# Mutating a minibinder against a DUF1850 protein

The starting design was a 70-residue minibinder that laid its beta strands against a DUF1850 domain-containing protein from Rhodobacterales. Its later strands covered a largely aromatic and aliphatic surface, with salt bridges and backbone hydrogen bonds holding the edges. All structures and binding outcomes here are computed predictions, not measurements.

Target sequence: MPAATLSVTEVGSGRTLATFDVPDGAGWCVLWHHSVQGFEVADCYENRDGRMVLVRAHLPDFAAGLDHIPGRGRQVSDGQGGYWIEDIDEAVPGDAYVLRPGAGFVDHRIRMGEAEVSLSGQVSRARARVRIALTGD

Starting binder: MRVLVVVPSQDEVFYQDFPDERALIRYIERKYKNAKKKGSATLYRLSKDMFFLRIFVGGELYRYFYEILR

Backbone model:
């Protein structure tokens, strides 16, 4: 099976903030806190046949008034005041994207298995851009 | 009607005003449809007052939370 690497690089400096071995079927999550309301969000991806696919997300339960768009995923309570949107299955064009990690409490971070690295804590300047990319070897 | 807009992936927060909820929904749906033409997007209504729009376009990620302030 072809190997694949998830790389996290600071744009401009070119500094590598993290790398992960992500063979076919392996997944990772990007997490942050909503800057105003403080709730945590996770967007979780998988390597599917060499492609970066957004597969599920975790959010708090907003007073049971939650709506979802049919066909965009399946909502599953976590029993702890939040829920997963599963089976999102949205391909990321180009298997990469750029974001600006939020400062302070926002605390953008990436998690794979037991490993977790801060993006917000590693960038060299405010409003730095970070590229997250899946590449095959 | 005032809407709080939080864009975590761009580290931005601002207000945007709409005449009513229908206008907000039309605006968000147009933004979603335009994004699907250029890349990929997902849209959720998280509560009666909050929407979450995620867009991957031009190699960039945009996450928008729209919250109606009542």
């Amino acid at each position: 099976m072809p190997a694949a690497t998830l790389s996290v690089t600071e744009v401009g400096s070119g500094r590598t903030l993290a790398t992960f071995d992500v063979p076919d079927g392996a997944g990772w999550c990007v997490l942050w806190h909503h800057s105003v309301q403080g709730f945590e969000v996770a967007d979780c991806y998988e390597n599917r046949d060499g492609r970066m696919v957004l597969v599920r997300a975790h959010l708090p339960d907003f007073a049971a008034g939650l709506d979802h768009i049919p066909g965009r995923g399946r909502q599953v309570s976590d029993g702890q005041g939040g829920y997963w949107i599963e089976d999102i299955d949205e391909a990321v064009p180009g298997d990469a994207y750029v974001l600006r990690p939020g400062a302070g409490f926002v605390d953008h971070r990436i998690r794979m298995g037991e490993a977790e690295v801060s993006l917000s804590g590693q960038v060299s300047r405010a409003r730095a851009r970070v590229r997250i990319a899946l590449t095959g070897d | 009607m005032r809407v709080l807009v939080v864009v975590p992936s761009q580290d931005e927060v601002f207000y945007q005003d709409f005449p009513d909820e229908r206008a907000l929904i039309r605006y968000i749906e147009r933004k979603y449809k335009n994004a699907k033409k250029k890349g990929s997007a997902t849209l959720y209504r998280l509560s009666k007052d909050m929407f979450f729009l995620r867009i991957f376009v031009g190699g960039e990620l945009y996450r928008y939370f729209y919250e109606i302030l009542r």

Each trial mutated the working design, the best binder up to that point, and was compared with it.

## Trial 1: Ala41Lys

Ala41, on the binder's third strand, only grazed the target's Arg72 and Glu90. With lysine there, predicted binding was sharply reduced, and no reliable bound structure emerged. Alanine's faint contacts do not explain so large a loss.

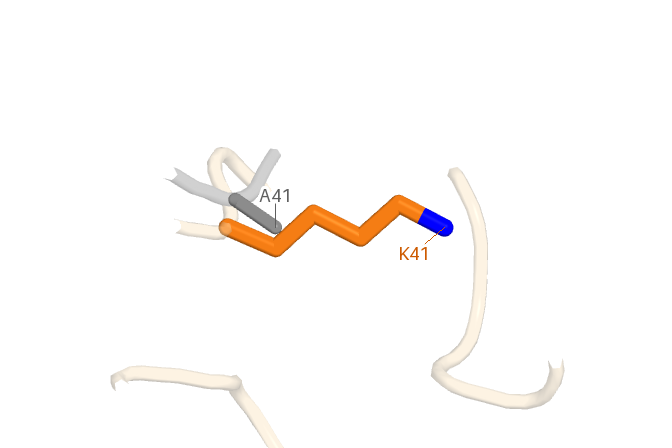
Ala41Lys, with the old side chain gray and the new one orange; target residues, blue in other close-ups, are too distant to be drawn. In every panel, a dashed line is a polar contact in that particular model; the text counts only contacts that most of the models share.

## Trial 2: Thr42Ser

Next along the strand, Thr42 rested against the target's Arg72 and Glu90. The serine variant ranked worse. It hydrogen-bonded to Glu90, but threonine's packing and the salt bridge from binder Lys36 to Glu90 disappeared, probably outweighing the new bond.

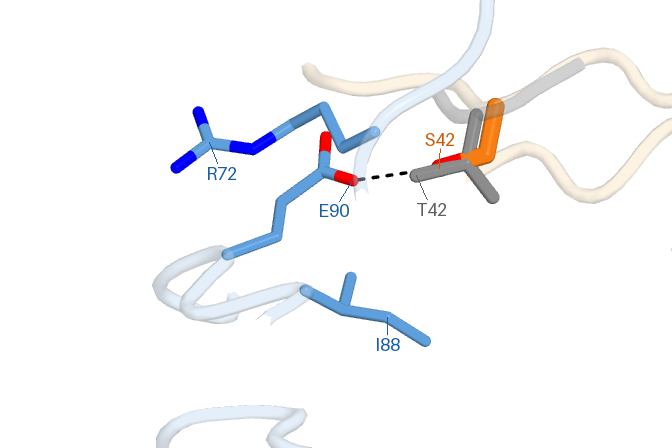
Thr42Ser with target Arg72, Ile88 and Glu90.

## Trial 3: Met50Phe

Met50, on the fourth strand, lay against the target's Phe39 and Phe62. Phenylalanine left predicted binding unchanged. It met the same rings, suggesting that either hydrophobic side chain suits this patch.

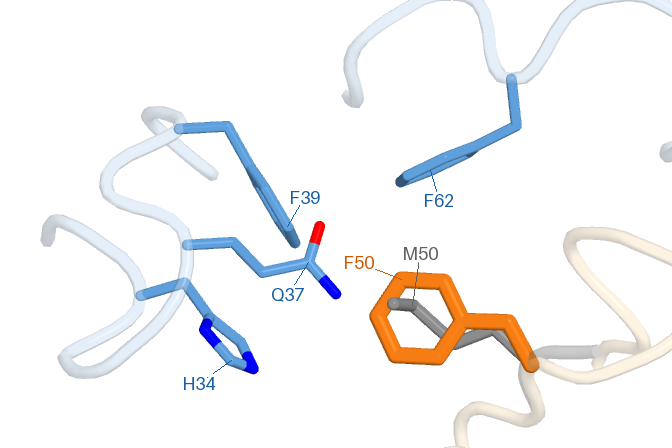
Met50Phe with target His34, Gln37, Phe39 and Phe62.

## Trial 4: Val13Glu

On the second strand, Val13 touched the target's Val36. Predicted affinity held steady with glutamate, which hydrogen-bonded to target Ser35 instead, apparently an even trade.

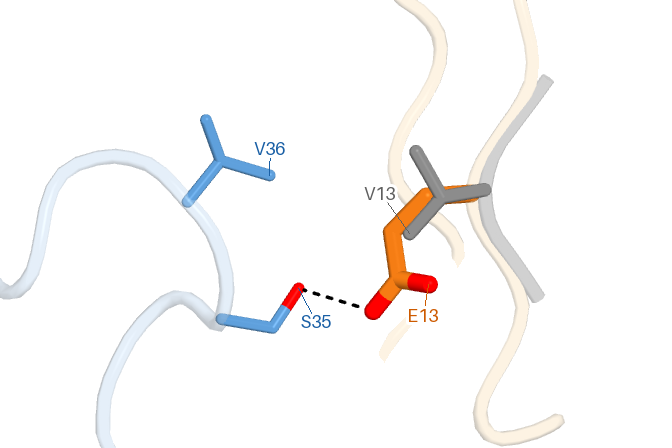
Val13Glu beside target Ser35 and Val36.

## Trial 5: Tyr44Glu

Tyr44 reached from the third strand to the target's Arg72 and Ile85. Glutamate was computed to be strongly unfavorable, and the complex could not be modelled with confidence. A negative charge might complement arginine, but it likely could not replace a broad ring against isoleucine.

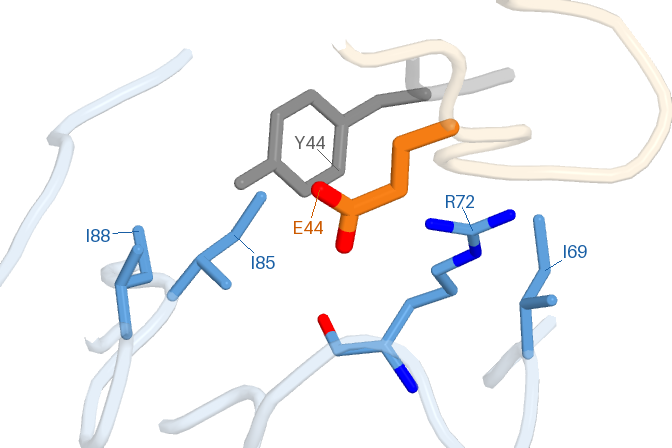
Tyr44Glu with target Ile69, Arg72, Ile85 and Ile88.

## Trial 6: Phe56Tyr

Phe56, on the fourth strand, nestled among the target's Tyr45, Val92, Pro93 and Tyr97. Tyrosine made a better predicted binder and entered the working design. It kept all those neighbors and hydrogen-bonded to Tyr45, so the gain probably came from adding a polar bond without sacrificing packing.

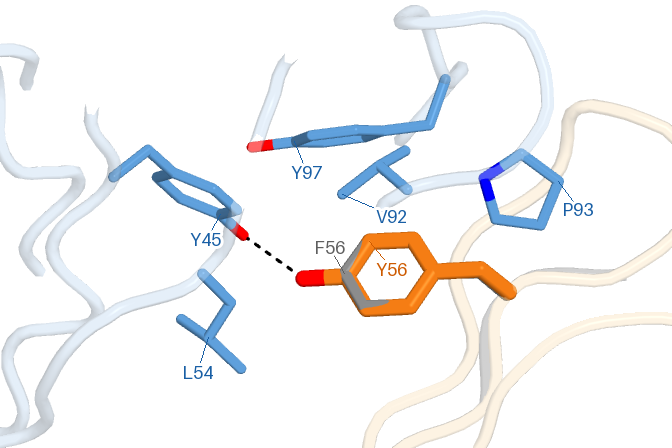
Phe56Tyr among target Tyr45, Leu54, Val92, Pro93 and Tyr97.

## Trial 7: Phe65Tyr

On the fifth strand, Phe65 sat against the target's Trp32, His34 and Phe39. Predicted affinity decreased steeply with tyrosine. The ring now contacted target Val41 and Leu59 without forming a hydrogen bond, and binder Ser9 lost its backbone bond to target Arg100. An unpartnered hydroxyl in greasy surroundings may have unsettled the fit.

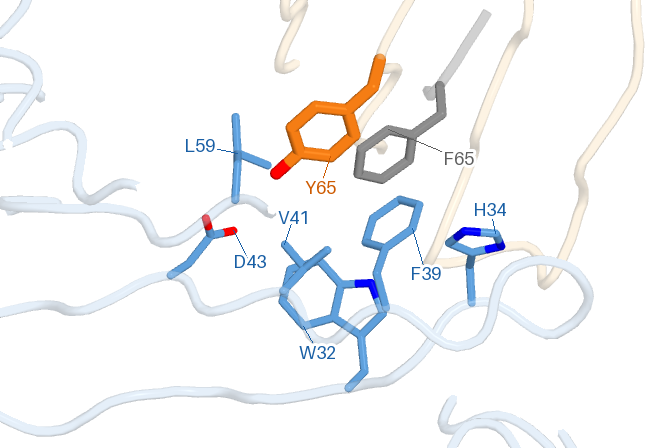
Phe65Tyr with target Trp32, His34, Phe39, Val41, Asp43 and Leu59.

## Trial 8: Val6Thr

Val6, on the first strand, leaned on the target's His34 and Val36. The threonine variant was a poorer predicted binder. It kept both contacts and hydrogen-bonded to His34, while binder Asp11 slipped away from target Gly102. These small shifts offer no clear explanation.

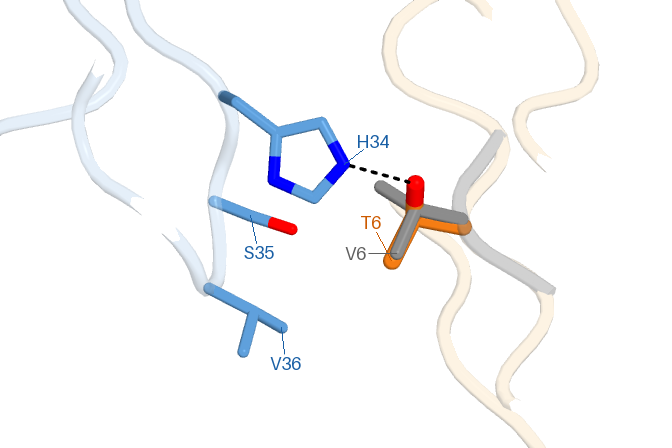
Val6Thr beside target His34, Ser35 and Val36.

## Trial 9: Thr42Ile/Leu43Val

On the third strand, Thr42 contacted the target's Glu90, and Leu43 skimmed its Pro70 and Gly71. The pair ranked far worse and gave no trustworthy binding mode. Isoleucine may sit poorly beside a carboxylate, but neither mutation was tested alone.

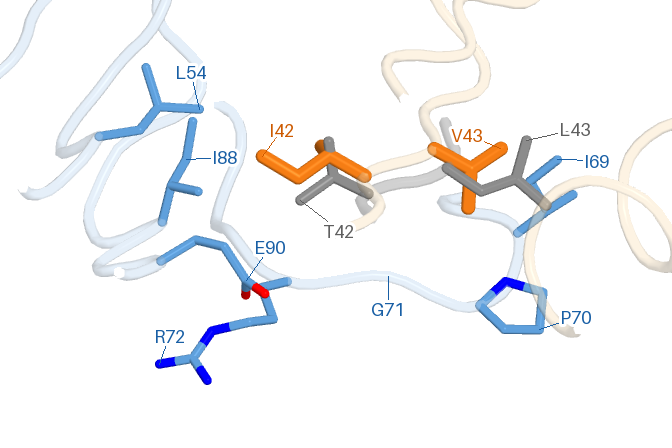
Thr42Ile/Leu43Val with nearby target residues including Pro70, Gly71, Arg72 and Glu90.

## Trial 10: Leu61Ile

Leu61, on the fifth strand, touched the target's Tyr97 and made a backbone hydrogen bond with its Val98. Isoleucine made no real difference to predicted binding. It preserved both interactions and also reached target Leu99. Backbone pairing plausibly matters more here than side-chain branching.

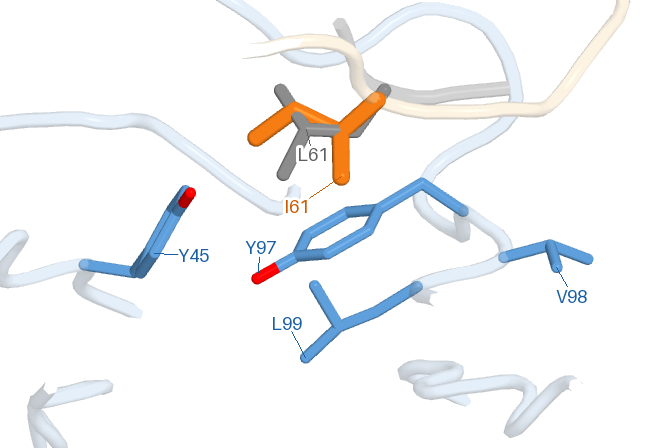
Leu61Ile with target Tyr45, Tyr97, Val98 and Leu99.

## Trial 11: Gly39Lys/Ser47Gly

Gly39, in a loop, lay just within reach of the target's Pro93, while third-strand Ser47 brushed its Phe62 and Leu66. The double mutant ranked about the same. Lysine settled against Pro93 and glycine made only faint contacts, while gains and losses elsewhere may have cancelled. The working design stayed as it was.

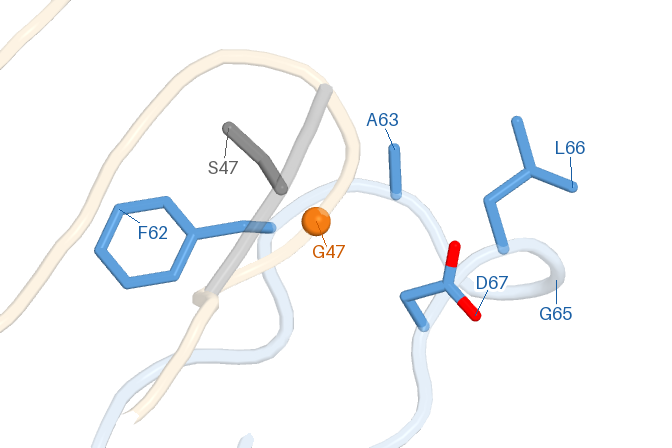
Ser47Gly near target Phe62, Ala63, Gly65, Leu66 and Asp67.

## Trial 12: Pro8Asp

Pro8, in the loop after the first strand, rested on the target's Trp32. Aspartate improved predicted binding and was carried forward. It stayed against Trp32, hydrogen-bonded to it and to target Ser35, and made a backbone bond to target His108. This polar rim likely rewards hydrogen bonding, for which proline has neither a polar side chain nor a backbone NH.

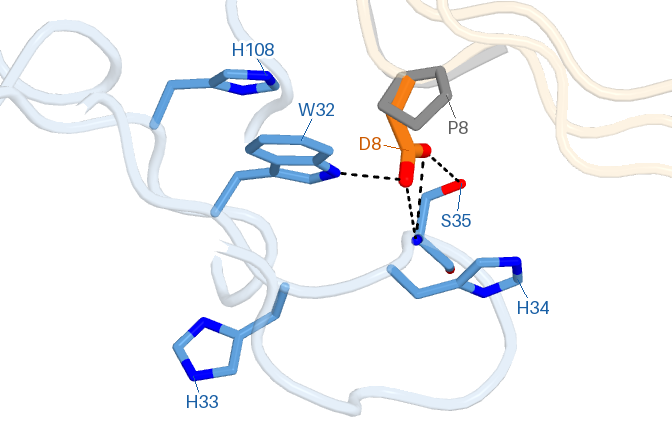
Pro8Asp with target Trp32, His33, His34, Ser35 and His108.

## Trial 13: Gln10Trp

In the same loop, Gln10 hydrogen-bonded to the target's Arg100 and, through the backbone, its Arg127. With tryptophan, predicted affinity was essentially unchanged. The indole spread over target Val98, Leu99 and Arg100, perhaps just offsetting the lost bonds and the broken salt bridge between binder Glu60 and target Arg129.

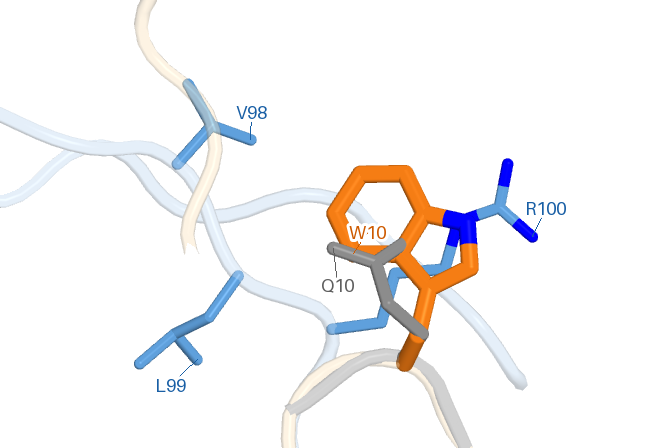
Gln10Trp against target Val98, Leu99 and Arg100.

## Trial 14: Ser9Gln/Arg45Ala

Loop residue Ser9 shared a backbone hydrogen bond with the target's Arg100, and the binder's third-strand Arg45 lay along target Leu66 and Ile69. Together the mutations made a much poorer predicted binder. Glutamine touched target Leu99 but lost the backbone bond, alanine hardly reached arginine's partners, and the loop shed bonds to target His108 and Arg127. Either mutation, or both, could be responsible.

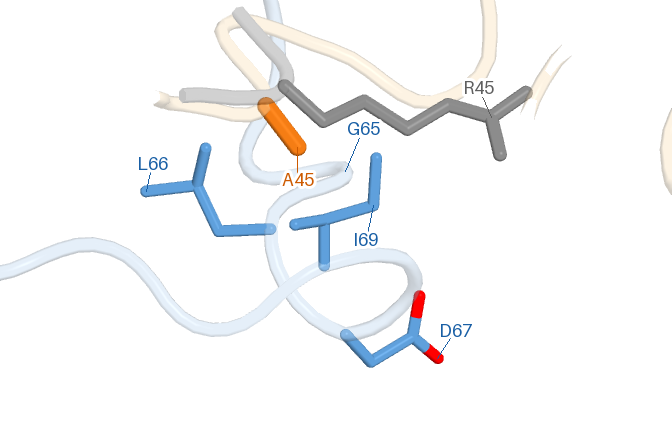
Arg45Ala near target Gly65, Leu66, Asp67 and Ile69.

## Trial 15: Leu4Asn

Leu4, on the first strand, met the target's Val36. Asparagine was computed to be neutral. It scarcely reached Val36, suggesting that this peripheral contact contributed little.

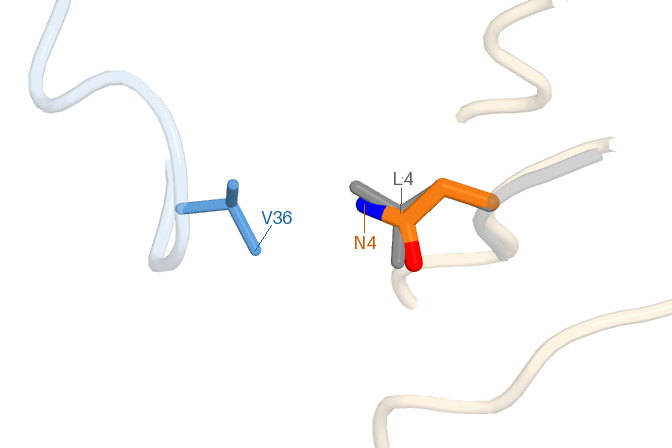
Leu4Asn beside target Val36.

## Trial 16: Val6Thr/Arg63Thr

Val6 still touched the target's His34 and Val36. Arg63, on the fifth strand, lay against target Trp32, formed a salt bridge with Asp43 and hydrogen-bonded to Tyr45. Predicted affinity increased, and both mutations joined the working design.

Thr6 again hydrogen-bonded to His34, while Thr63 kept only the Trp32 contact. Binder Arg54, already paired with Asp43, now also pressed against it, and binder Phe65 reached target Val41. Removing a bulky second arginine may have let these neighbors settle. However, Arg63Thr was never tested alone, and Val6Thr's earlier loss came before Pro8Asp, so the credit stays with the pair.

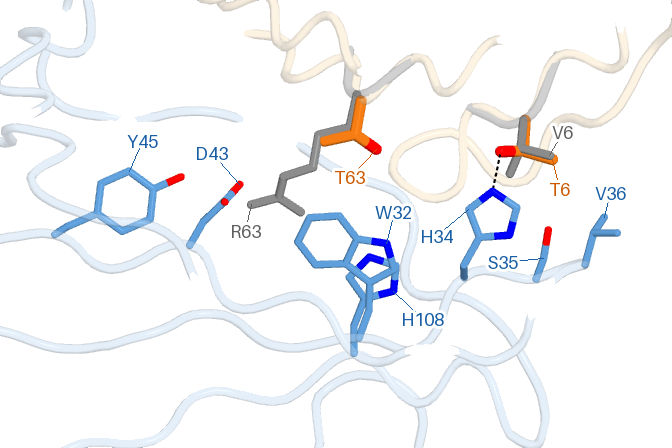
Val6Thr/Arg63Thr with target residues including Trp32, His34, Val36, Asp43 and Tyr45.

## Trial 17: Ala41Leu/Tyr44His

On the third strand, Ala41 had marginal contact with the target's Glu90, and Tyr44 covered its Ile69 and Ile85. This combination was computed to be unfavorable. Leucine added little, while histidine shifted to target Ile85 and Ile88 and bonded to the Arg72 backbone. The binder's Lys36 salt bridge and Tyr56 hydrogen bond both vanished, a plausible cost that cannot be assigned to either mutation.

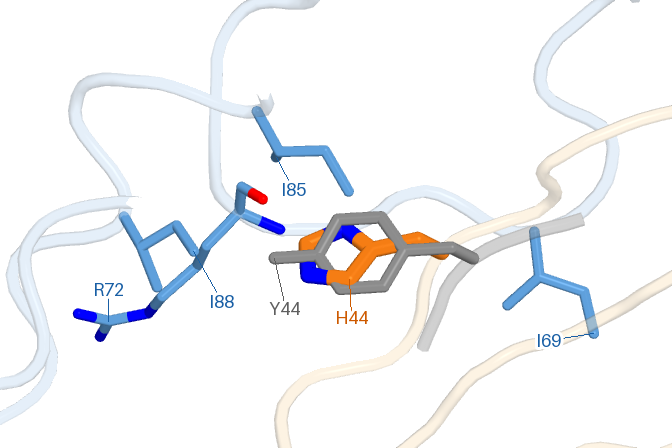
Tyr44His with target Ile69, Arg72, Ile85 and Ile88.

## Trial 18: Val13Ile/Leu43Ile

Second-strand Val13 now only brushed the target's Ser35 and Val36, as third-strand Leu43 did its Ile69 and Pro70. Predicted binding was unchanged, and the pair was not kept. Both isoleucines remained at the fringe, where conservative swaps probably matter little.

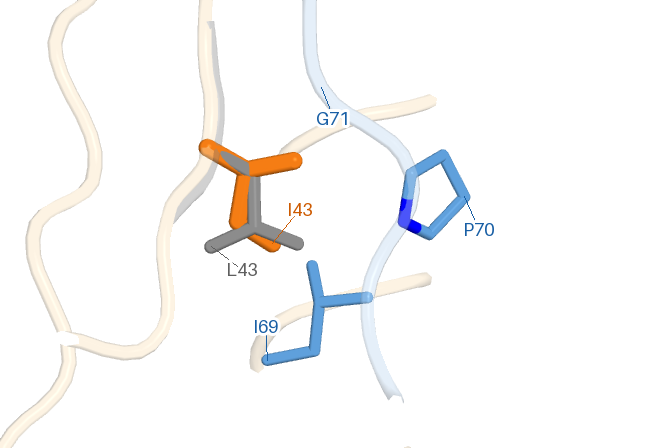
Leu43Ile near target Ile69, Pro70 and Gly71.

## The final design

The best design came from trial 16 and carried Val6Thr/Pro8Asp/Phe56Tyr/Arg63Thr. It was a far better predicted binder than the start, with a confidently modelled interface.

Final binder: MRVLVTVDSQDEVFYQDFPDERALIRYIERKYKNAKKKGSATLYRLSKDMFFLRIYVGGELYTYFYEILR

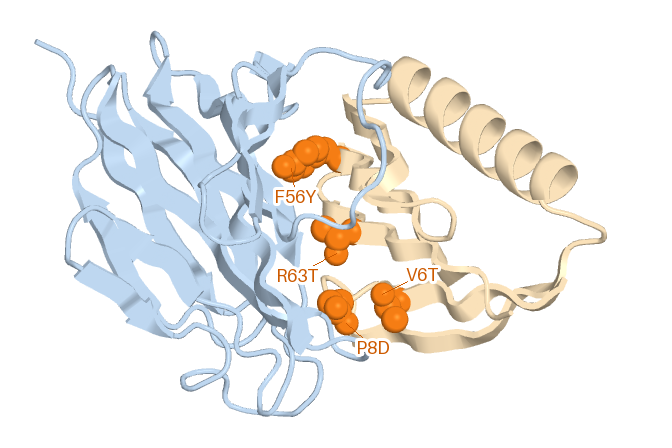
The final complex, with the target pale blue, the binder pale orange and the side chains that differ from the start as orange spheres.

## What this target wants

The predictions favor a hydrophobic center: phenylalanine at binder position 65 against target His34 and Phe39, supported by Leu46, Phe52 and either methionine or phenylalanine at 50. They favor tyrosine at 44, over the target's isoleucines, and at 56, where the hydroxyl finds target Tyr45.

Around that center, the models favor aspartate at 8 beside target Ser35, threonine at 42 against target Glu90, and threonines at 6 and 63 as a pair. The final design also retained salt bridges from Lys36 and Arg54 to target Glu90 and Asp43, and backbone bonds from Ser9 and Leu61 to target Arg100 and Val98. Binder positions 4, 10 and 13 appeared tolerant.

The predictions argue against lysine at 41, serine at 42, glutamate at 44 and tyrosine at 65, and against the pairs Thr42Ile/Leu43Val, Ser9Gln/Arg45Ala and Ala41Leu/Tyr44His. A new hydrogen bond was no guarantee of better predicted binding, and the single mutations that helped added one while keeping the packing already in place.